Student: A methionine on one of the target's helices has several antibody side chains gathered around it. What would make a better binder at this site? The target is a bacterial two-component system response regulator, and the binder is an antibody Fv.

Target sequence: MEKKILVVDDEPKIVQVITSRLKANHYETCAAFDGMQAVHLAHEQKPDLIILDIRMPAGGGMSVYKNLKMSSDTATIPIIFLTADASPETREKVLEMGAEGFITKPFDSEDLMKKVNDILGEGA

Starting binder: VH: QVQLVESGGGVVQPGGSLRLSCAASGFTFSSFSMHWVRQVPGKGLEWVAIIHYLPDITYYADSVQGRFTISRDNSKKTLFLRMNSLRAEDTAVYYCAKSEILSFGLDYWGQGTLVTVSS VL: DIQMTQSPSTLSASVGDRVTITCRASQGISNYLAWYQQKPGKAPKLLIYKASNLQSGVPSRFSGSGSGTEFTLTITSLQPEDFATYYCQQAEDKFTFGQGTKVEIK

Predicted complex (target, then binder):
Amino acid sequence: MEKKILVVDDEPKIVQVITSRLKANHYETCAAFDGMQAVHLAHEQKPDLIILDIRMPAGGGMSVYKNLKMSSDTATIPIIFLTADASPETREKVLEMGAEGFITKPFDSEDLMKKVNDILGEGA
Amino acid sequence: QVQLVESGGGVVQPGGSLRLSCAASGFTFSSFSMHWVRQVPGKGLEWVAIIHYLPDITYYADSVQGRFTISRDNSKKTLFLRMNSLRAEDTAVYYCAKSEILSFGLDYWGQGTLVTVSS
Amino acid sequence: DIQMTQSPSTLSASVGDRVTITCRASQGISNYLAWYQQKPGKAPKLLIYKASNLQSGVPSRFSGSGSGTEFTLTITSLQPEDFATYYCQQAEDKFTFGQGTKVEIK
Repeated sequence: MEKKILVVDDEPKIVQVITSRLKANHYETCAAFDGMQAVHLAHEQKPDLIILDIRMPAGGGMSVYKNLKMSSDTATIPIIFLTADASPETREKVLEMGAEGFITKPFDSEDLMKKVNDILGEGA
Repeated sequence: QVQLVESGGGVVQPGGSLRLSCAASGFTFSSFSMHWVRQVPGKGLEWVAIIHYLPDITYYADSVQGRFTISRDNSKKTLFLRMNSLRAEDTAVYYCAKSEILSFGLDYWGQGTLVTVSS
Repeated sequence: DIQMTQSPSTLSASVGDRVTITCRASQGISNYLAWYQQKPGKAPKLLIYKASNLQSGVPSRFSGSGSGTEFTLTITSLQPEDFATYYCQQAEDKFTFGQGTKVEIK
């Protein structure tokens, strides 16, 4: 069973690292590099999970999150936030929004994959 | 050499419609997001709309949402702005501008075309 | 929407002066901020992208700094061709411009 994961970050190297790891673990992936693209691809591709950078051009991660939660066809897609800002304020904000997870950059690939598998219900 | 040339400006009555065009050359048009930016003569810049290089993706300023439509024809290397229900406050010089892919800085601009909405 | 406020609205300066223009965002925009120069009758010209990166072909006397909500454009030795209007623009959401700062001859 192949789940599809949308990876959203304006840094192509970060997207490449994450998508390469996900593909090695038999996930399908699609990528977006800005907030406009992320919203579009979430509707078009209907991923099973979105890994979403908080800070991006053309629609920041918080704006993307709110947009997707307001639409019935994307509102149920789980979202893991990705951020370079580990501050308590950022963590509190993410948790108040109800996101399914939170990962700080730089991240441990093993920790990332554990969170992905836990959310998608994969014992794999 | 990047070139952007706007056309289609003119005088139109309130409630009327107008379509602006922007002919692009000197870059791979389909690879870049494109914008319309307007400026009332003697006033500041106002962002109007963007069309992403994935051309189904568009955003608009609140002031034009529902009245203006940005579109592109990648085969003709042309950007469009269809303006409906025009108002006096839409009077401005309209620029088309090319966006950098990741920074969204507007690195090349056309010369502008004047739209005048008057009774 | 994110509002961008520039200060000052007008600035009088002499050739050779150090000029500083500020731009404040109504909410955090990280470093997604560009600066433009516009001369009368001309289209704007990109100077700085992502807050601090100098666009190709722009003289090194121009520099940008800041992140989050406070940003600064600096001209370290004003030249005759630098008398113009300067705009900031955020690229976090809906690409709004500041009101502009006109730099005039003292």

Tutor: All structures and binding effects here are predictions from modelled interfaces, not measurements. Numbering is sequential along each chain; binder residues are marked heavy or light, and all others are the target's.

That methionine is Met36, contacted by heavy Ile50, heavy His52, heavy Ile57 and heavy Tyr59. Heavy His52 also hydrogen-bonds to Asp34, while the light chain and heavy Phe104 meet the target loop from Arg55 to Gly59. Each mutant is compared with the parent sequence, meaning the best design so far.

Student: Tell me whether heavy p.Tyr59Phe + heavy p.Phe104Met raises binding.

Tutor: It doesn't; predicted binding falls sharply. In the parent sequence, heavy Tyr59 rests on Met36 and heavy Phe104 lies against Asp34, Pro57 and Ala58. The mutant cannot be placed reliably on the target, and the cause could be the missing hydroxyl, the missing ring or both.

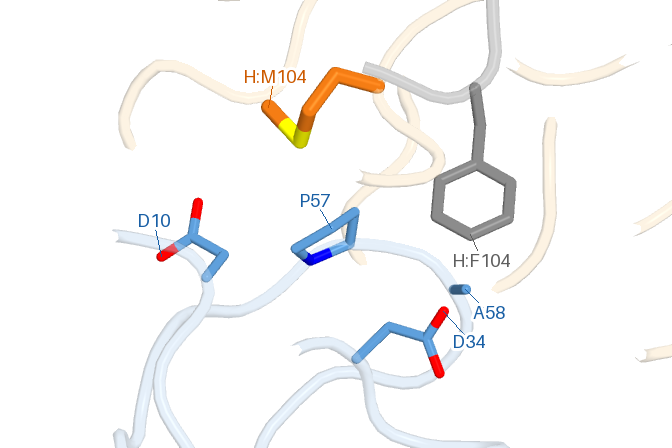
Heavy p.Phe104Met is shown near Asp34, Pro57 and Ala58, with the old side chain gray, the new one orange and target residues blue. Throughout, dashed lines are the polar contacts of just the one model drawn; the text goes by what most predictions agree on, which may be fewer bonds.

Student: Were the binder to carry heavy p.Tyr53Val + heavy p.Asp56His, how would it fare?

Tutor: It is expected to do far worse than the parent sequence. Heavy Tyr53 only grazes Gln37, as heavy Asp56 does His40, yet the mutant has no dependable binding mode. Such faint contacts don't explain so large a loss.

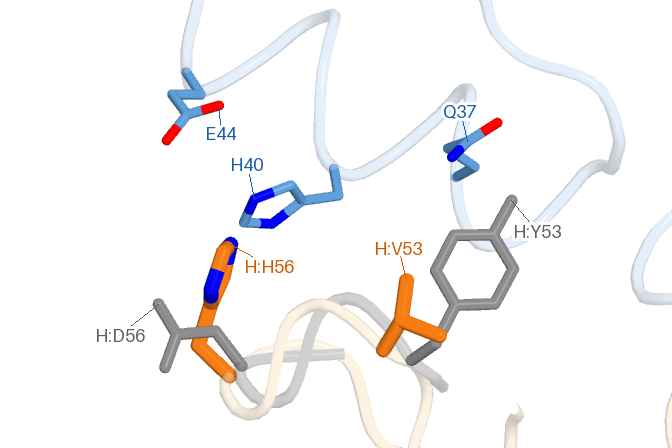
Heavy p.Tyr53Val + heavy p.Asp56His is overlaid on the earlier pose near Gln37, His40 and Glu44.

Student: Does heavy p.Tyr53Lys + light p.Glu92Asp strengthen binding?

Tutor: No, modelled binding gets much weaker, and the new contacts are uncertain. Heavy Tyr53 is peripheral, whereas light Glu92 in CDR-L3 makes backbone-to-backbone hydrogen bonds with Ala58 and Gly59. Aspartate has the same backbone groups, so neither mutation is an obvious culprit.

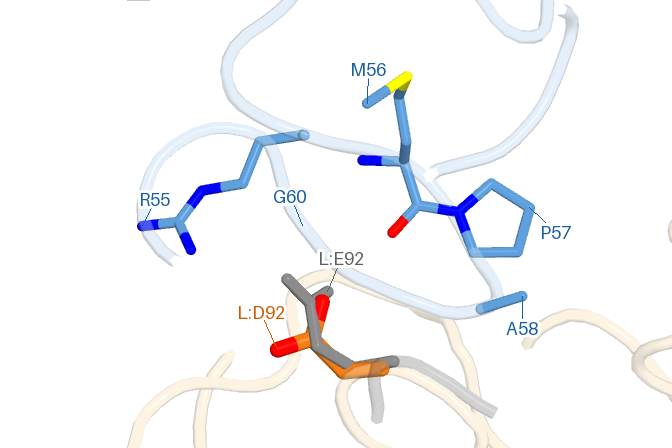
Light p.Glu92Asp is overlaid on the earlier pose beside Arg55, Ala58 and Gly60.

Student: Would light p.Tyr32Trp help or hurt the interaction?

Tutor: Neither, really, by prediction, so the parent sequence stays. Light Tyr32 in CDR-L1 lies against Arg55, Met56 and Pro57 and hydrogen-bonds to Asp10 and the Arg55 backbone. Tryptophan gives up those bonds and covers Asp10, Met56 and Pro57, its broader ring perhaps compensating. Elsewhere, light Glu92 gains contact with Gly60 and heavy Leu102 leaves Pro12.

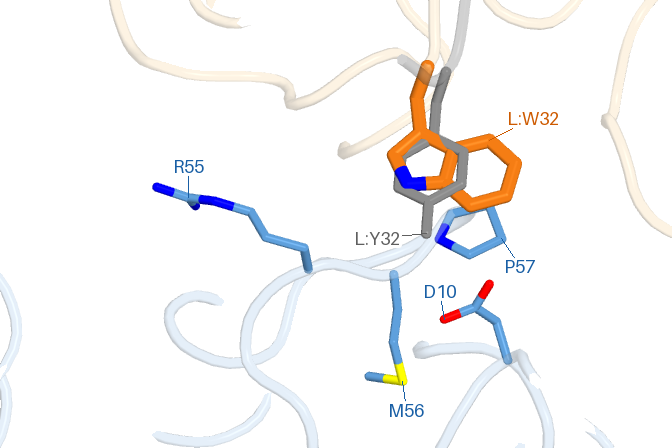
Light p.Tyr32Trp appears with Asp10, Arg55, Met56 and Pro57.

Student: Say whether light p.Gly28Arg + light p.Tyr32Arg raises binding.

Tutor: It doesn't; it greatly lowers computed binding, leaving no trustworthy pose. Light Gly28 brushes Arg55, and light Tyr32 leans on it. Losing the ring or crowding positive charges beside a target arginine could each be responsible.

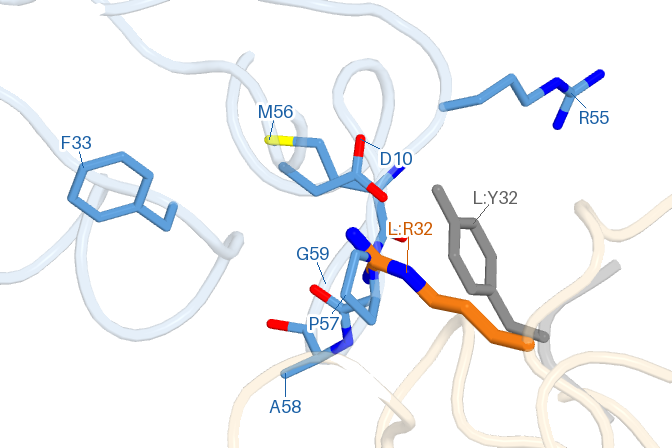
Light p.Tyr32Arg is overlaid on the earlier pose near Asp10, Arg55, Met56 and Pro57.

Student: How would a binder carrying heavy p.Leu54His fare against the parent sequence?

Tutor: Far worse, the prediction says. Heavy Leu54 in CDR-H2 sits against Gln37, and with histidine the complex is no longer well defined. As this is a lone mutation, I infer that an aliphatic side chain fits here better than a polar ring.

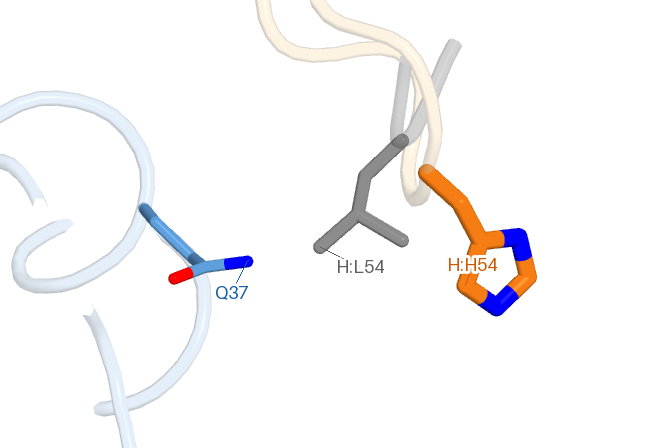
Heavy p.Leu54His is overlaid on the earlier pose beside Gln37.

Student: Does heavy p.Asp56Asn strengthen binding?

Tutor: No, predicted binding stays about the same, and the aspartate remains. It only skims His40, and asparagine makes no lasting target contact, so the charge here seems to matter little.

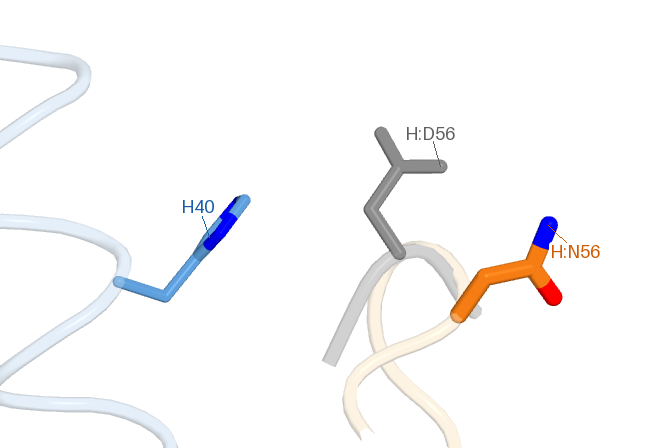
Heavy p.Asp56Asn appears with His40.

Student: Would heavy p.Leu102Arg help or hurt?

Tutor: It is predicted to help, and it enters the parent sequence. Heavy Leu102 in CDR-H3 touches Pro12; arginine keeps that contact and also reaches Phe33. Its length may be the advantage, and arginine's flat, charged tip generally suits aromatic neighbours.

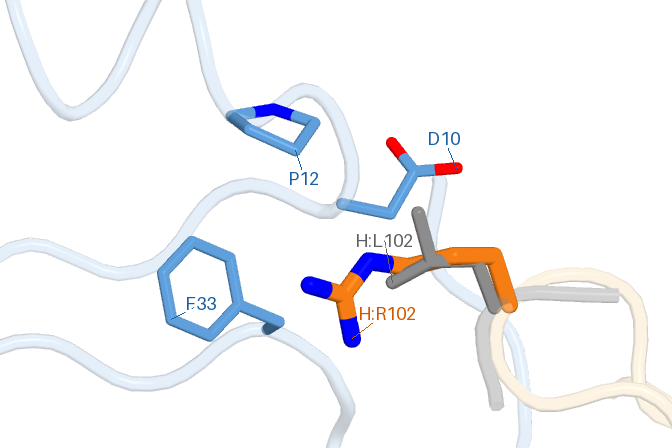
Heavy p.Leu102Arg is shown with Asp10, Pro12 and Phe33.

Student: Tell me whether heavy p.Tyr59Pro + light p.Glu92Ser raises binding.

Tutor: It doesn't; modelled binding drops steeply, with no reliable placement. In the parent sequence, heavy Tyr59 contacts Met36 and the light Glu92 backbone bonds to Gly59. Proline removes an aromatic surface and may distort the backbone, but its effect can't be separated from serine's.

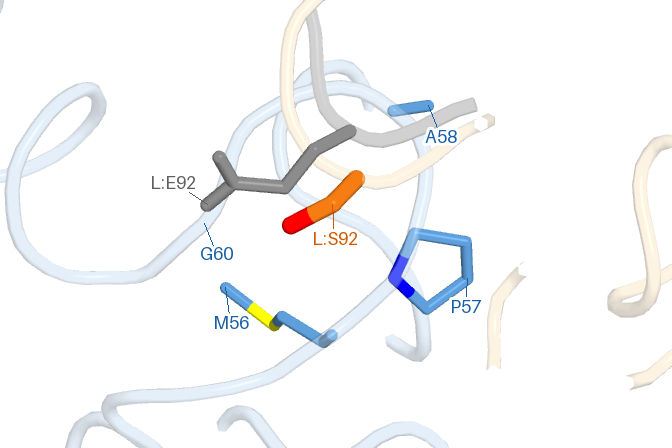
Light p.Glu92Ser appears with Met56, Pro57, Ala58 and Gly60.

Student: Were the binder to carry light p.Tyr32Gly, how would it fare?

Tutor: Much worse than the parent sequence, by prediction. Glycine removes the side chain that bonds to Asp10 and covers Arg55, Met56 and Pro57, and no convincing pose remains. Since tryptophan is tolerated without that bond, the aromatic surface is probably what matters most.

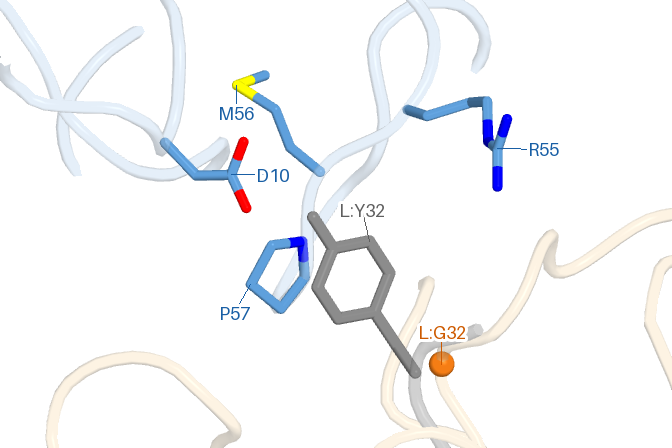
Light p.Tyr32Gly is shown beside Asp10, Arg55, Met56 and Pro57.

Student: Does light p.Tyr32Trp + light p.Ala91Ile strengthen binding?

Tutor: Yes, it strengthens predicted binding, and both mutations are kept. Tryptophan again drops the Asp10 hydrogen bond and rests on Asp10, Met56 and Pro57. Light Ile91 retains alanine's backbone bond to Ala58 and adds nonpolar contact with Pro57, while heavy His52 now also presses against Asp34. The earlier neutral result for tryptophan points toward isoleucine or the pairing, though isoleucine is never seen alone.

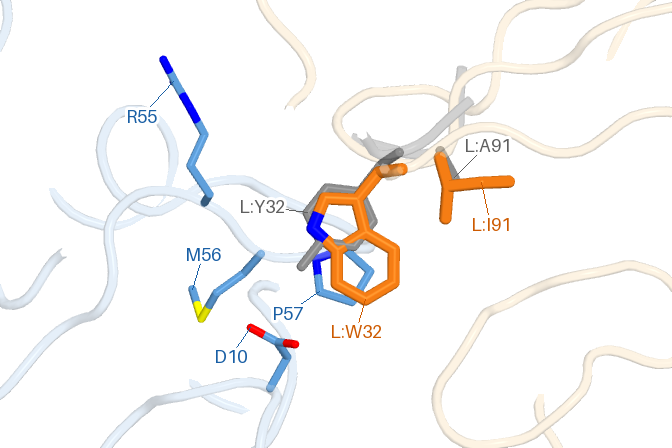
Light p.Tyr32Trp + light p.Ala91Ile appears with Asp10, Arg55, Met56 and Pro57.

Student: Would heavy p.Ile57Pro + heavy p.Phe104Leu help or hurt?

Tutor: Hurt, and badly, in the prediction. Heavy Ile57 spans Met36 and His40, while heavy Phe104 bridges Asp34, Pro57 and Ala58. The mutant may lose its fit to the helix, the loop or both; its placement is too uncertain to tell.

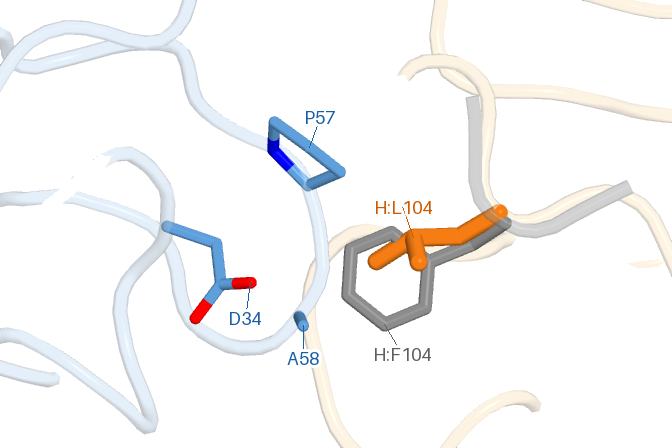
Heavy p.Phe104Leu is shown with Asp34, Pro57 and Ala58.

Student: Say whether heavy p.Arg102Tyr + light p.Phe95Glu raises binding.

Tutor: It doesn't; computed binding is far lower, without a clear pose. In the parent sequence, heavy Arg102 meets Phe33 and light Phe95 meets Ala58. A carboxylate against alanine's methyl group is plausibly costly, although the tyrosine may contribute too.

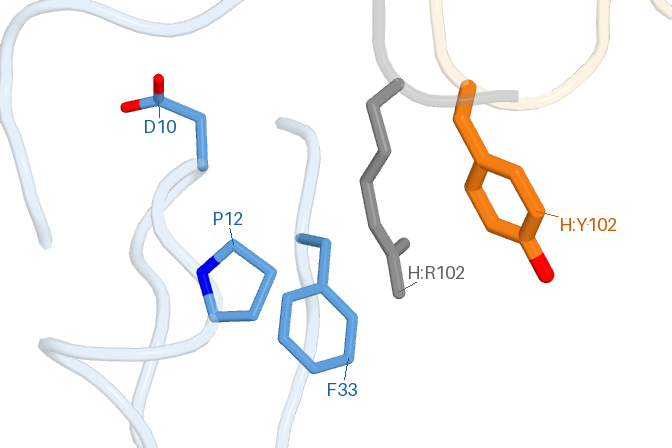
Heavy p.Arg102Tyr appears near Asp10, Pro12 and Phe33.

Student: With heavy p.Pro55Trp, how would the binder compare with the parent sequence?

Tutor: It is expected to fare better, so the mutation carries forward. Heavy Pro55 has no consistent target contact, whereas tryptophan lies across Gln37, His40 and Leu41. Heavy Arg102 loses Phe33, but the large ring's added coverage of the helix apparently outweighs that.

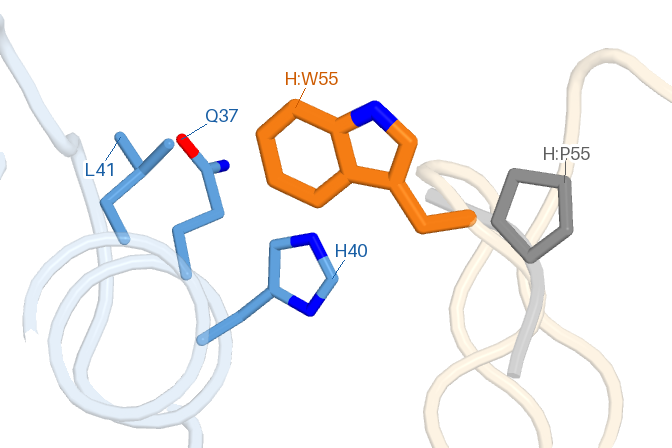
Heavy p.Pro55Trp is shown with Gln37, His40 and Leu41.

Student: Does light p.Glu92Asp alone strengthen binding?

Tutor: No, predicted binding gets weaker. Light Glu92 now forms a salt bridge with Arg55, nestles against Arg55 and Gly60, and makes backbone bonds to Gly59 and Gly60. Aspartate keeps the bridge and bonds, even adding one to Ala58, but loses the packing. Glutamate's extra methylene therefore seems useful.

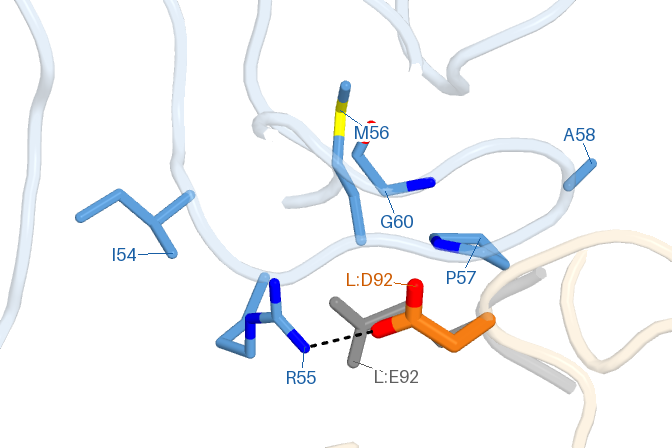
Light p.Glu92Asp appears beside Arg55, Ala58 and Gly60.

Student: Would heavy p.Thr58Ile + heavy p.Ile101Thr help or hurt?

Tutor: Help, as modelled, and both join the parent sequence. Heavy position 58 only grazes Met36 before and after, and heavy position 101 has no persistent target contact either way. The contacts don't explain the gain, and neither mutation can be singled out.

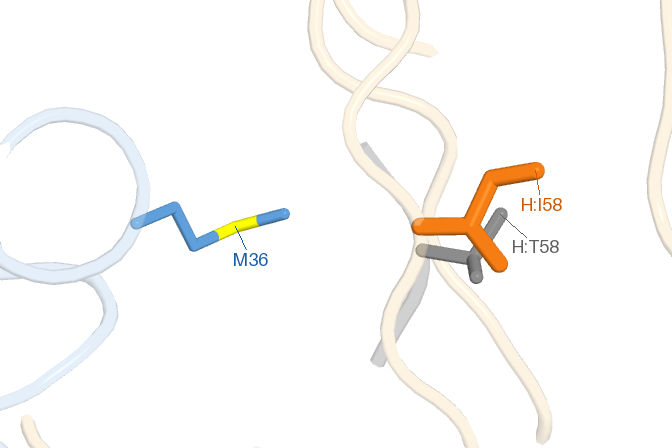
Heavy p.Thr58Ile is shown near Met36.

Student: Tell me whether light p.Ile29Gly raises binding.

Tutor: It doesn't; predicted binding is flat, so isoleucine stays. Either residue scarcely reaches Arg55, suggesting that this side chain adds little to the interface.

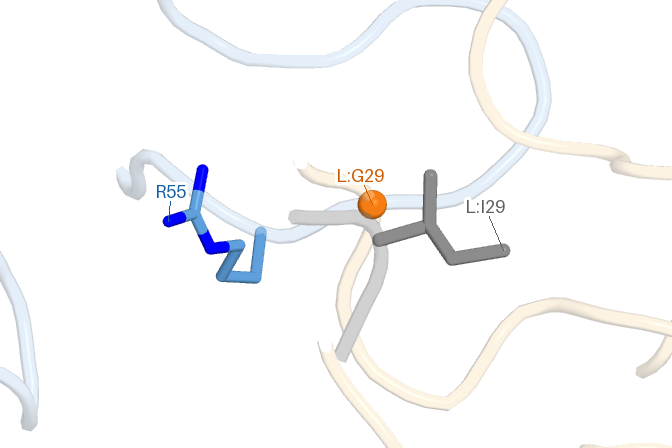
Light p.Ile29Gly appears with Arg55.

Student: Which design is best overall?

Tutor: The one carrying heavy p.Pro55Trp + heavy p.Thr58Ile + heavy p.Ile101Thr + heavy p.Leu102Arg + light p.Tyr32Trp + light p.Ala91Ile. It is predicted to bind far better than the start, and its interface is modelled with confidence.

Final binder: VH: QVQLVESGGGVVQPGGSLRLSCAASGFTFSSFSMHWVRQVPGKGLEWVAIIHYLWDIIYYADSVQGRFTISRDNSKKTLFLRMNSLRAEDTAVYYCAKSETRSFGLDYWGQGTLVTVSS VL: DIQMTQSPSTLSASVGDRVTITCRASQGISNWLAWYQQKPGKAPKLLIYKASNLQSGVPSRFSGSGSGTEFTLTITSLQPEDFATYYCQQIEDKFTFGQGTKVEIK

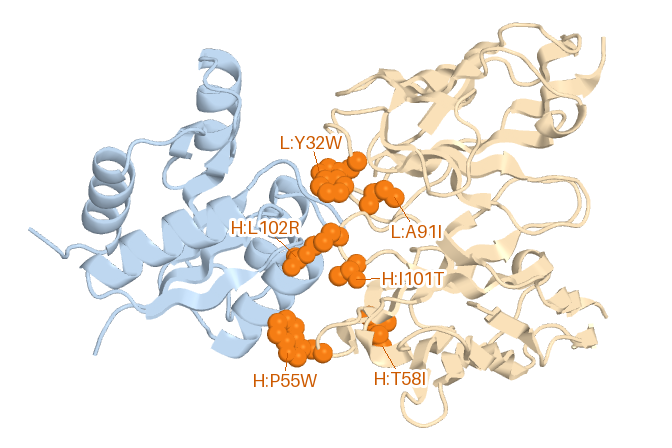
The whole final complex shows the target in pale blue, the binder in pale orange and side chains that differ from the start as orange spheres.

Student: So what does this target want from a binder?

Tutor: The predictions favor aromatic and aliphatic coverage of two patches. On the helix, heavy Ile50, heavy Ile57 and heavy Tyr59 surround Met36, heavy His52 hydrogen-bonds to nearby Asp34, heavy Leu54 meets Gln37, and a large ring at heavy position 55 extends over His40 and Leu41.

At the loop, they favor an aromatic at light position 32, best as tryptophan paired with light Ile91 against Pro57, with heavy Phe104 and light Phe95 retained around Ala58. Light Glu92 supplies a negative charge for Arg55 and backbone bonds to Gly59 and Gly60, and light Asp93 hydrogen-bonds to Ser63. Arginine at heavy position 102 is favored when introduced, though its contacts don't persist.

They argue against glycine at light position 32, histidine at heavy position 54 and shortening light Glu92. More tentatively, because the evidence comes from paired mutations, they disfavor replacing heavy Tyr53 or heavy Phe104, putting prolines beside Met36, adding positive charge near Arg55, and placing an acid against Ala58.